Designing a minibinder for an Okeania GAF domain

A phenylalanine on one of the target's helices offers an oily surface amid polar and charged neighbors. The target is a GAF domain-containing protein from Okeania, possibly just one domain of it, and the binder has 71 residues. All structures and effects here come from computation, not from experiment.

Target: MNESITISLEKICVSTNFPYGEAWIPDEDKNLLQLSSSYYINSGFGNKDLEQFWVCSQDFILSRGEGLPGRVWLSKQPEWIIDVTIESEGYFLRNQIAKAFGVKSGFSIPVITQNKVLIVLAFFTAQTRSKDTKIIEIATSQAESLGQLLFNL

Starting design: ELRKFLKNLGLSEEEAEKLEKIFKKFLKSGNVDEFREYLRKNFSEELVRPLLSYYLRFYYSKKGFRLRRRR

Predicted complex (target, then binder):
């Protein structure tokens, strides 16, 4: 499972030109969303800041509907934020971590099989970016492939 | 603990004592932007990153967000 998640994160990051990808694993019974150990950071400039964003993010436990990943878990729909640093903490809990380490735009997509969210993926970049439906389409296609792979295991 | 963390980064006793007081001051105020600027003015990026990460962990803990415990 973790290897498949990492490969999917890398494929999405490379095809969308987003430098950072992470995965959140829901626990329905406990109403918890926690980061998987699987992540992807490209080897370009600024990767040390993205590593610290990852390090700080590992501590968070989210509930359904809480923050960007929690809202995607709830809605089962993609969500895009143009600049997470200007959002309230209630809207993007990690806003101060994003400011500290240069994270601006992000989007999140669900990995769904049989109407159940298995994983919530999130991607971030250092640039502000308006919602890009082509990027969402590319990422969603890869997320569907991941969902199919995990269902057949 | 904060003092042990600071010494592990290679700070002298004097530096660690000074920064510990500043750390506690900014944890009380919650002014992340001012603390970040203080760190950038006084330390290289190699030190700013881990110092800021450590501070942010306590910043979020004080706000009552659910955080995973490390140790």
């Amino acid at each position: 499972m973790n290897e498949s998640i990492t490969i999917s994160l890398e494929k999405i990051c490379v095809s969308t030109n987003f430098p950072y990808g992470e995965a959140w694993i829901p626990d329905e019974d406990k109403n918890l969303l926690q980061l998987s150990s699987s992540y992807y950071i490209n080897s370009g400039f600024g990767n040390k800041d993205l590593e610290q964003f990852w390090v700080c993010s590992q501590d968070f436990i989210l509930s359904r509907g809480e923050g960007l990943p929690g809202r995607v878990w709830l809605s089962k729909q993609p969500e895009w934020i143009i600049d997470v640093t200007i959002e309230s903490e209630g809207y993007f809990l990690r806003n101060q971590i994003a400011k500290a380490f240069g994270v601006k735009s992000g989007f999140s997509i669900p990995v769904i099989t049989q109407n159940k969210v298995l994983i919530v993926l999130a991607f971030f970049t250092a640039q502000t970016r308006s919602k890009d439906t082509k990027i969402i389409e590319i990422a969603t296609s890869q997320a569907e492939s991941l969902g199919q792979l995990l269902f057949n295991l | 603990e904060l003092r042990k963390f600071l010494k592990n980064l290679g700070l002298s006793e004097e530096e660690a004592e000074k920064l510990e007081k500043i750390f506690k001051k900014f944890l009380k105020s919650g002014n992340v932007d001012e603390f970040r600027e203080y760190l950038r003015k006084n330390f290289s990026e190699e030190l700013v990153r881990p110092l800021l990460s450590y501070y942010l962990r306590f910043y979020y803990s004080k706000k009552g967000f659910r955080l995973r415990r490390r140790r």

Mutations are always in the binder, and each mutant is made from and compared with the current lead, initially the starting design.

What follows from R to Q at position 49, L to A at 56 and K to A at 63? Prediction: The mutant is far less likely to bind, by the model, and has no reliable placement. The original residues form salt bridges to target D49 and E89 and touch target I97, so losing both charges and hydrophobic bulk may be too much.

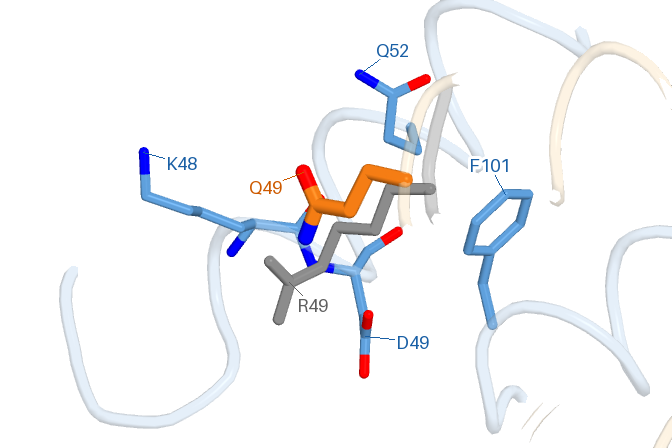
R to Q at position 49 near target K48, D49, Q52 and F101, with the old side chain gray, the new orange and the target blue. Dashes in these pictures mark polar contacts in a single prediction; the text counts only contacts that most of the models share.

What about R to F at position 49, K to R at 63 and F to Y at 65? Prediction: Binding is more likely, by the model, and this becomes the current lead. F49, on the binder's fourth helix, trades a salt bridge for hydrophobic contact with target V55 and C56, still touching F101. R63 keeps the salt bridge to target E89, and Y65 adds a hydrogen bond to it. Any of them could contribute.

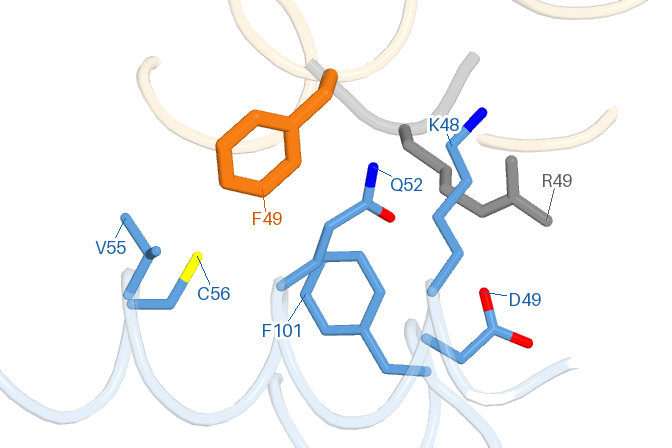
R to F at position 49, with target D49, V55, C56 and F101.

How does G to A at position 30, with L to I at 56 and R to E at 57, fare? Prediction: The model finds binding far less likely. Binder I56 loses contact with target Q96. E57 gives up the salt bridge to target D59, which probably repels it. Position 30 still only grazes the target.

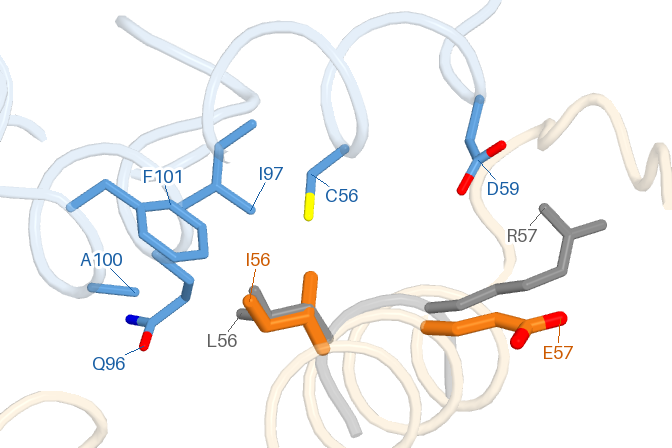
L to I at position 56 and R to E at 57, with target D59, Q96, I97 and F101.

What comes of L to G at position 52, Y to F at 60 and R to W at 63? Prediction: Modelled binding becomes far less likely, with no dependable arrangement. Glycine removes the side chain against target F101 and may loosen the helix. Phenylalanine lacks the hydroxyl that presumably bonds to the target backbone around L93 and Q96, and tryptophan cannot form the salt bridge to target E89.

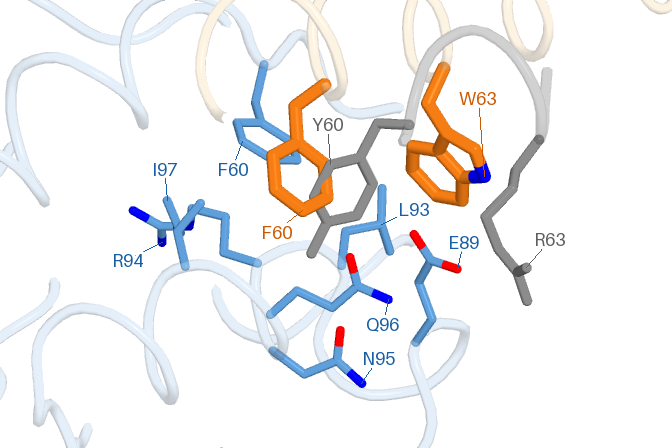
Y to F at position 60 and R to W at 63, with target F60, E89, L93 and Q96.

And L to W at position 56, R to Y at 63 and R to K at 68? Prediction: This mutant is much less likely to bind, by the model, which cannot place it confidently. Tryptophan may crowd the space leucine fills against target Q96, I97 and F101, while tyrosine removes the charge facing target E89.

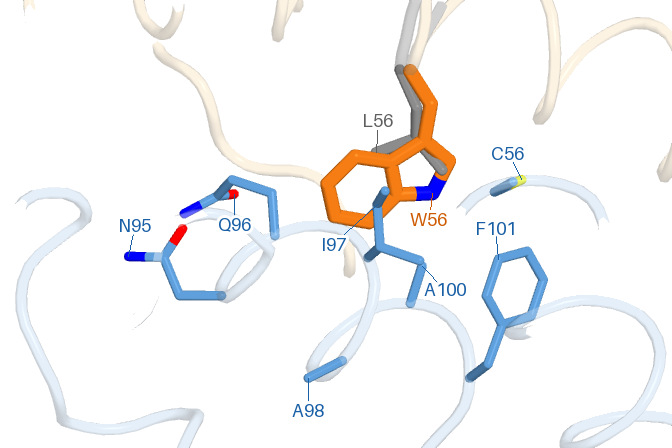
L to W at position 56, overlaid on the lead's pose, with target Q96, I97 and F101.

What happens with F to Y at position 49, L to Y at 56 and L to N at 67? Prediction: Binding is far less likely in the model, and the pose is uncertain. All three add polar groups where the lead makes hydrophobic contact, around target V55, I97 and F60 respectively, which may be costly to bury.

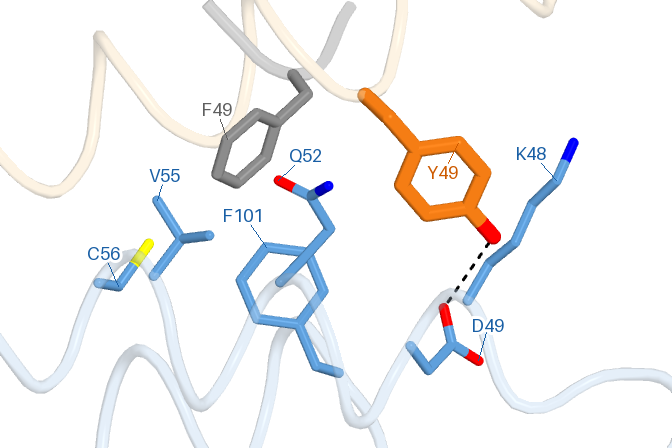
F to Y at position 49, with target Q52, V55, C56 and F101.

How about K to E at position 28 and R to K at 68? Prediction: The mutant is about as likely to bind, by the model, so the lead stays. Position 28 has no lasting target contact. K68, in the binder's tail, loses a hydrogen bond to target L35 but touches Q34 and keeps its backbone pairing with target D59.

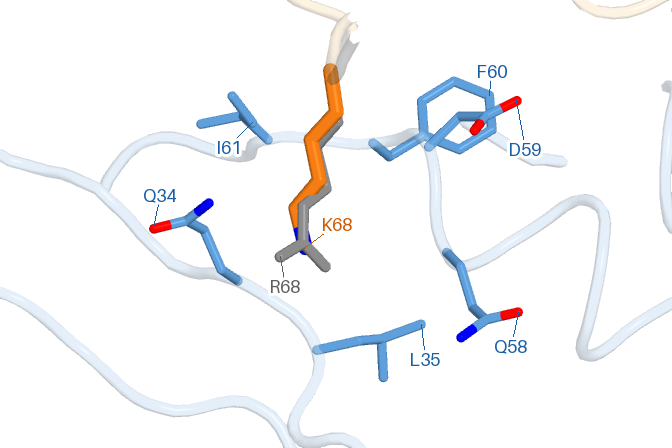
R to K at position 68, with target Q34, L35, D59 and I61.

What do Y to V at position 60, L to M at 67 and R to H at 70 do? Prediction: They make binding far less likely, by the model, leaving no trustworthy pose. Valine is probably too short to replace tyrosine among target F60, L93 and I97. Histidine is also a poor substitute for the arginine paired with target D59.

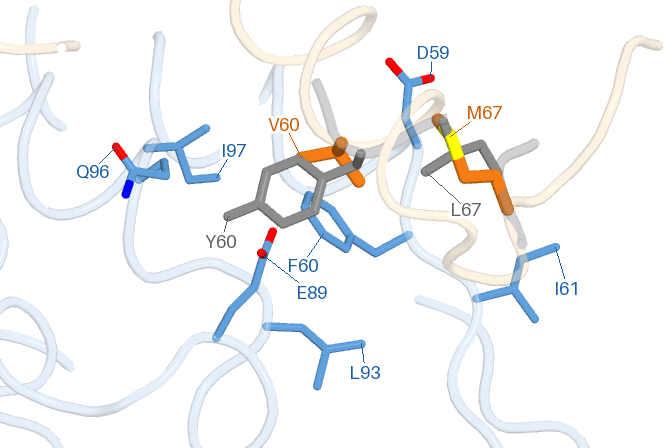
Y to V at position 60 and L to M at 67, with target D59, F60, L93 and I97.

What is the effect of F to L at position 49, S to K at 61 and R to K at 69? Prediction: The computed likelihood of binding falls sharply. Binder L49 still touches target F101 but misses V55 and C56, and the binder's third helix loses contacts with target A100. Positions 61 and 69 make no stable target contact, which points to the missing ring.

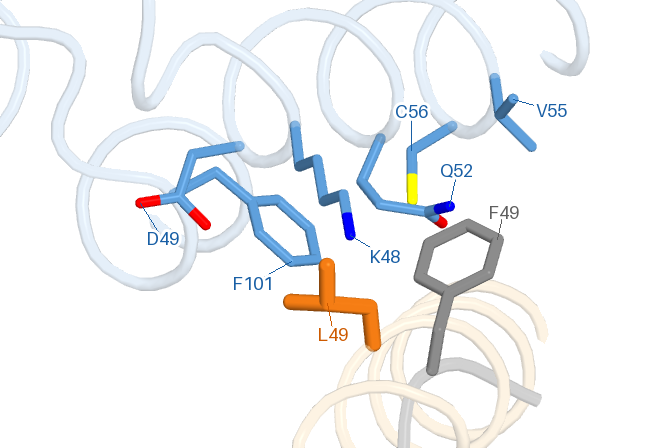
F to L at position 49, with target Q52, V55, C56 and F101.

How do D to E at position 33 and R to K at 68 turn out? Prediction: The mutant is more likely to bind, by the model, and takes over as lead. The longer E33, on the binder's third helix, rests against target K99, which aspartate only brushed. K68 behaves as before, when its mutant was neutral, suggesting that E33 supplies the gain.

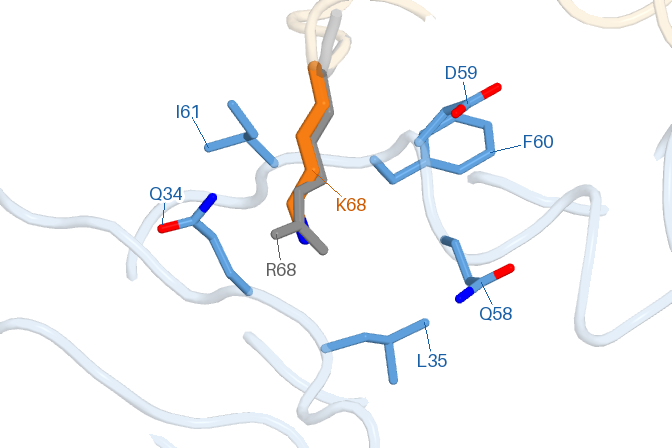
R to K at position 68, with target Q34, L35, D59 and I61.

What of F to T at position 49 and L to V at 52? Prediction: Binding becomes much less likely, by the model. Binder T49 retains only target Q52, losing V55, C56 and F101. Binder V52 still meets target F101, but binder L56 no longer does. The smaller side chains apparently leave this patch poorly covered.

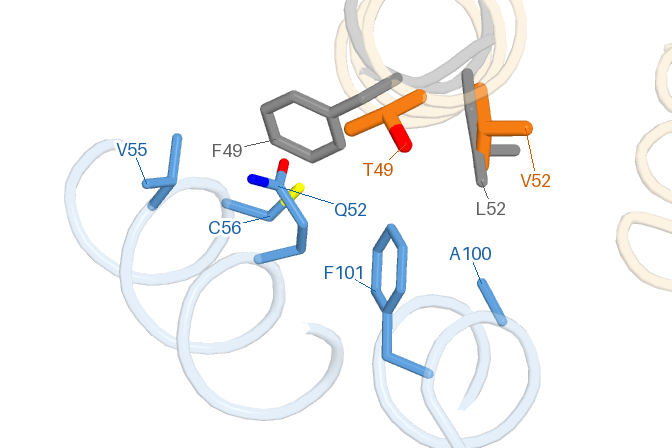
F to T at position 49 and L to V at 52, with target Q52, V55, C56 and F101.

Where do R to F at position 57, R to K at 66 and K to Q at 68 leave the design? Prediction: About as likely to bind, by the model, and the lead is retained. F57 lies against target D59 without the salt bridge. K66 and Q68 preserve the backbone hydrogen bonds to target I61 and D59, which may matter more than their side chains.

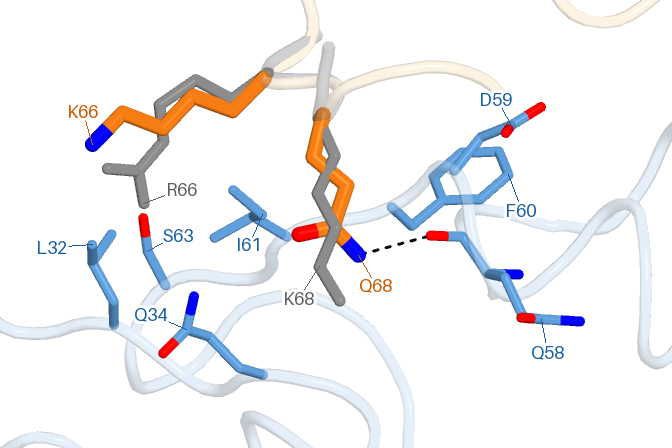
K to Q at position 68 and R to K at 66, with target Q58, D59 and I61.

What results from Y to M at position 60, L to Y at 67 and K to R at 68? Prediction: The model rates this mutant far less likely to bind. Binder M60 touches only target F60, losing L93, Q96, I97 and the hydrogen bonds. Y67 loses target F60, and R68 loses its backbone pairing. Arginine served at 68 in earlier leads, so the other mutations are likelier causes.

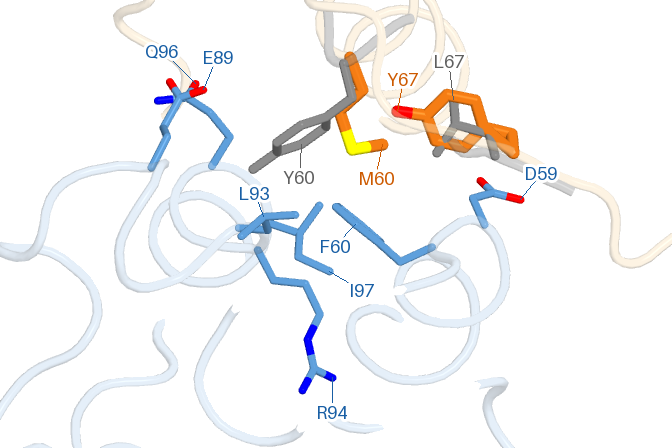
Y to M at position 60 and L to Y at 67, with target D59, F60, L93 and I97.

How does L to V at position 52, with R to Q at 57 and R to E at 66, compare? Prediction: It is less likely to bind, by the model. V52 keeps touching target F101, but Q57 scarcely reaches target D59. E66 loses the backbone pairing with target I61, suggesting a loosened tail.

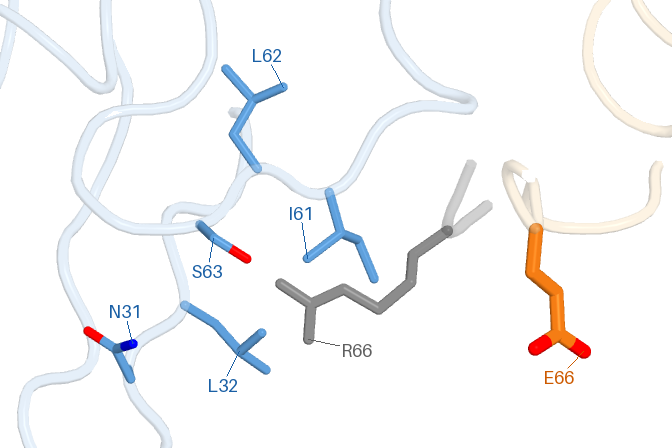
R to E at position 66, with target I61, L62 and S63.

What about K to E at position 21, S to H at 53 and Y to W at 55? Prediction: The model finds binding more likely, making this the current lead. Binder H53 sits against target C56 and hydrogen-bonds to target D59, where serine only skimmed C56. W55 just brushes target Q96 and E21 has no persistent contact, so histidine is the plausible, though not isolated, cause.

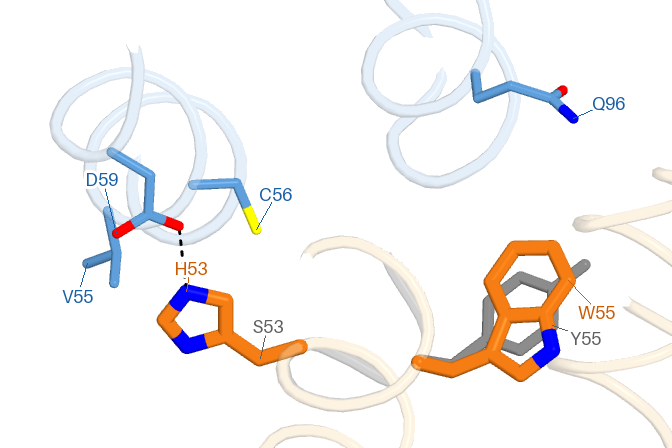
S to H at position 53 and Y to W at 55, with target C56, D59 and Q96.

What follows from E to G at position 1, R to D at 40 and E to D at 45? Prediction: The modelled likelihood of binding hardly moves, and the lead stands. Positions 1 and 40 make no lasting target contact. The shorter D45 loses a salt bridge to target K48, which seems dispensable.

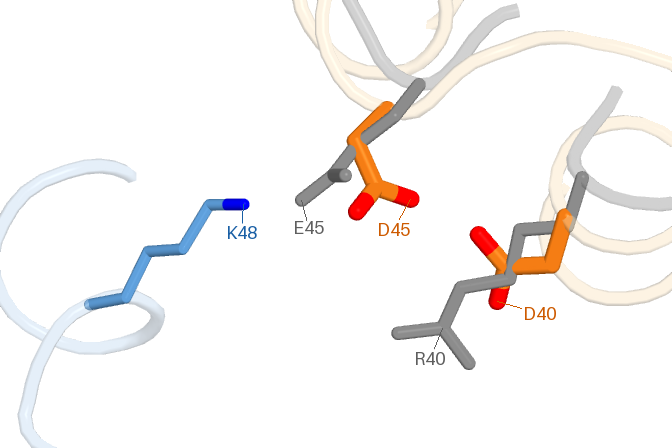
E to D at position 45 and R to D at 40, with target K48.

And E to D at position 17, F to V at 58 and K to R at 62? Prediction: Binding is about equally likely, by the model, and the mutant is not adopted. None of these positions holds a target contact before or after.

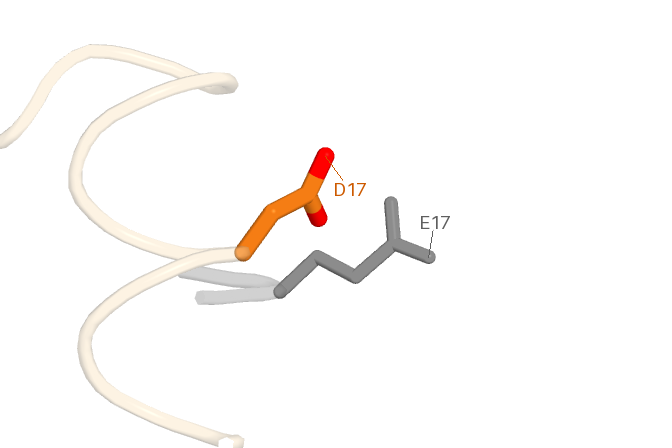
E to D at position 17, with no target residue near enough to show.

What comes of R to M at position 36 and Y to V at 60? Prediction: The mutant is far less likely to bind, by the model. M36 touches target A100 but forfeits the hydrogen bond to its backbone and a salt bridge to target D49. Binder V60 reaches only target F60, losing the tyrosine's contacts and hydrogen bonds around target L93 and Q96.

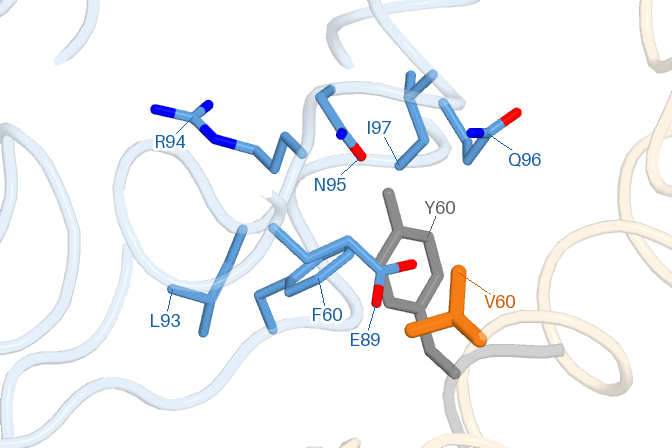
Y to V at position 60, with target F60, L93, Q96 and I97.

The best design is the lead carrying E21, E33, F49, H53, W55, R63, Y65 and K68. By the model, it is far more likely to bind than the starting design, with a confidently predicted interface.

Final design: ELRKFLKNLGLSEEEAEKLEEIFKKFLKSGNVEEFREYLRKNFSEELVFPLLHYWLRFYYSKRGYRLKRRR

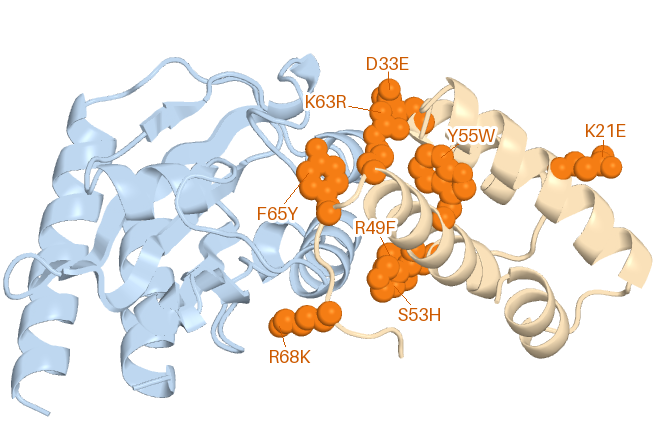
The final complex, target pale blue and binder pale orange, with side chains changed from the start as orange spheres.

The predictions favor a binder helix with hydrophobic side chains of matched size: phenylalanine at 49 against target V55, C56 and F101, leucines at 52 and 56 over target F101 and I97, and tyrosine at 60, both packing and hydrogen-bonding around target L93 and Q96. Polar partners surround them, with binder R63 and Y65 at target E89, H53 at target D59, E33 at target K99 and R36 at target D49 and A100. The tail pairs its backbone with target D59 and I61, accepts arginine, lysine or glutamine at 68, and holds L67 against target F60.

The predictions disfavor replacing binder L56 or Y60, putting smaller or polar residues in place of F49, removing the charge at 63, and placing acids at 57 or 66. Mutations always came in groups, so these single-position preferences remain inferences.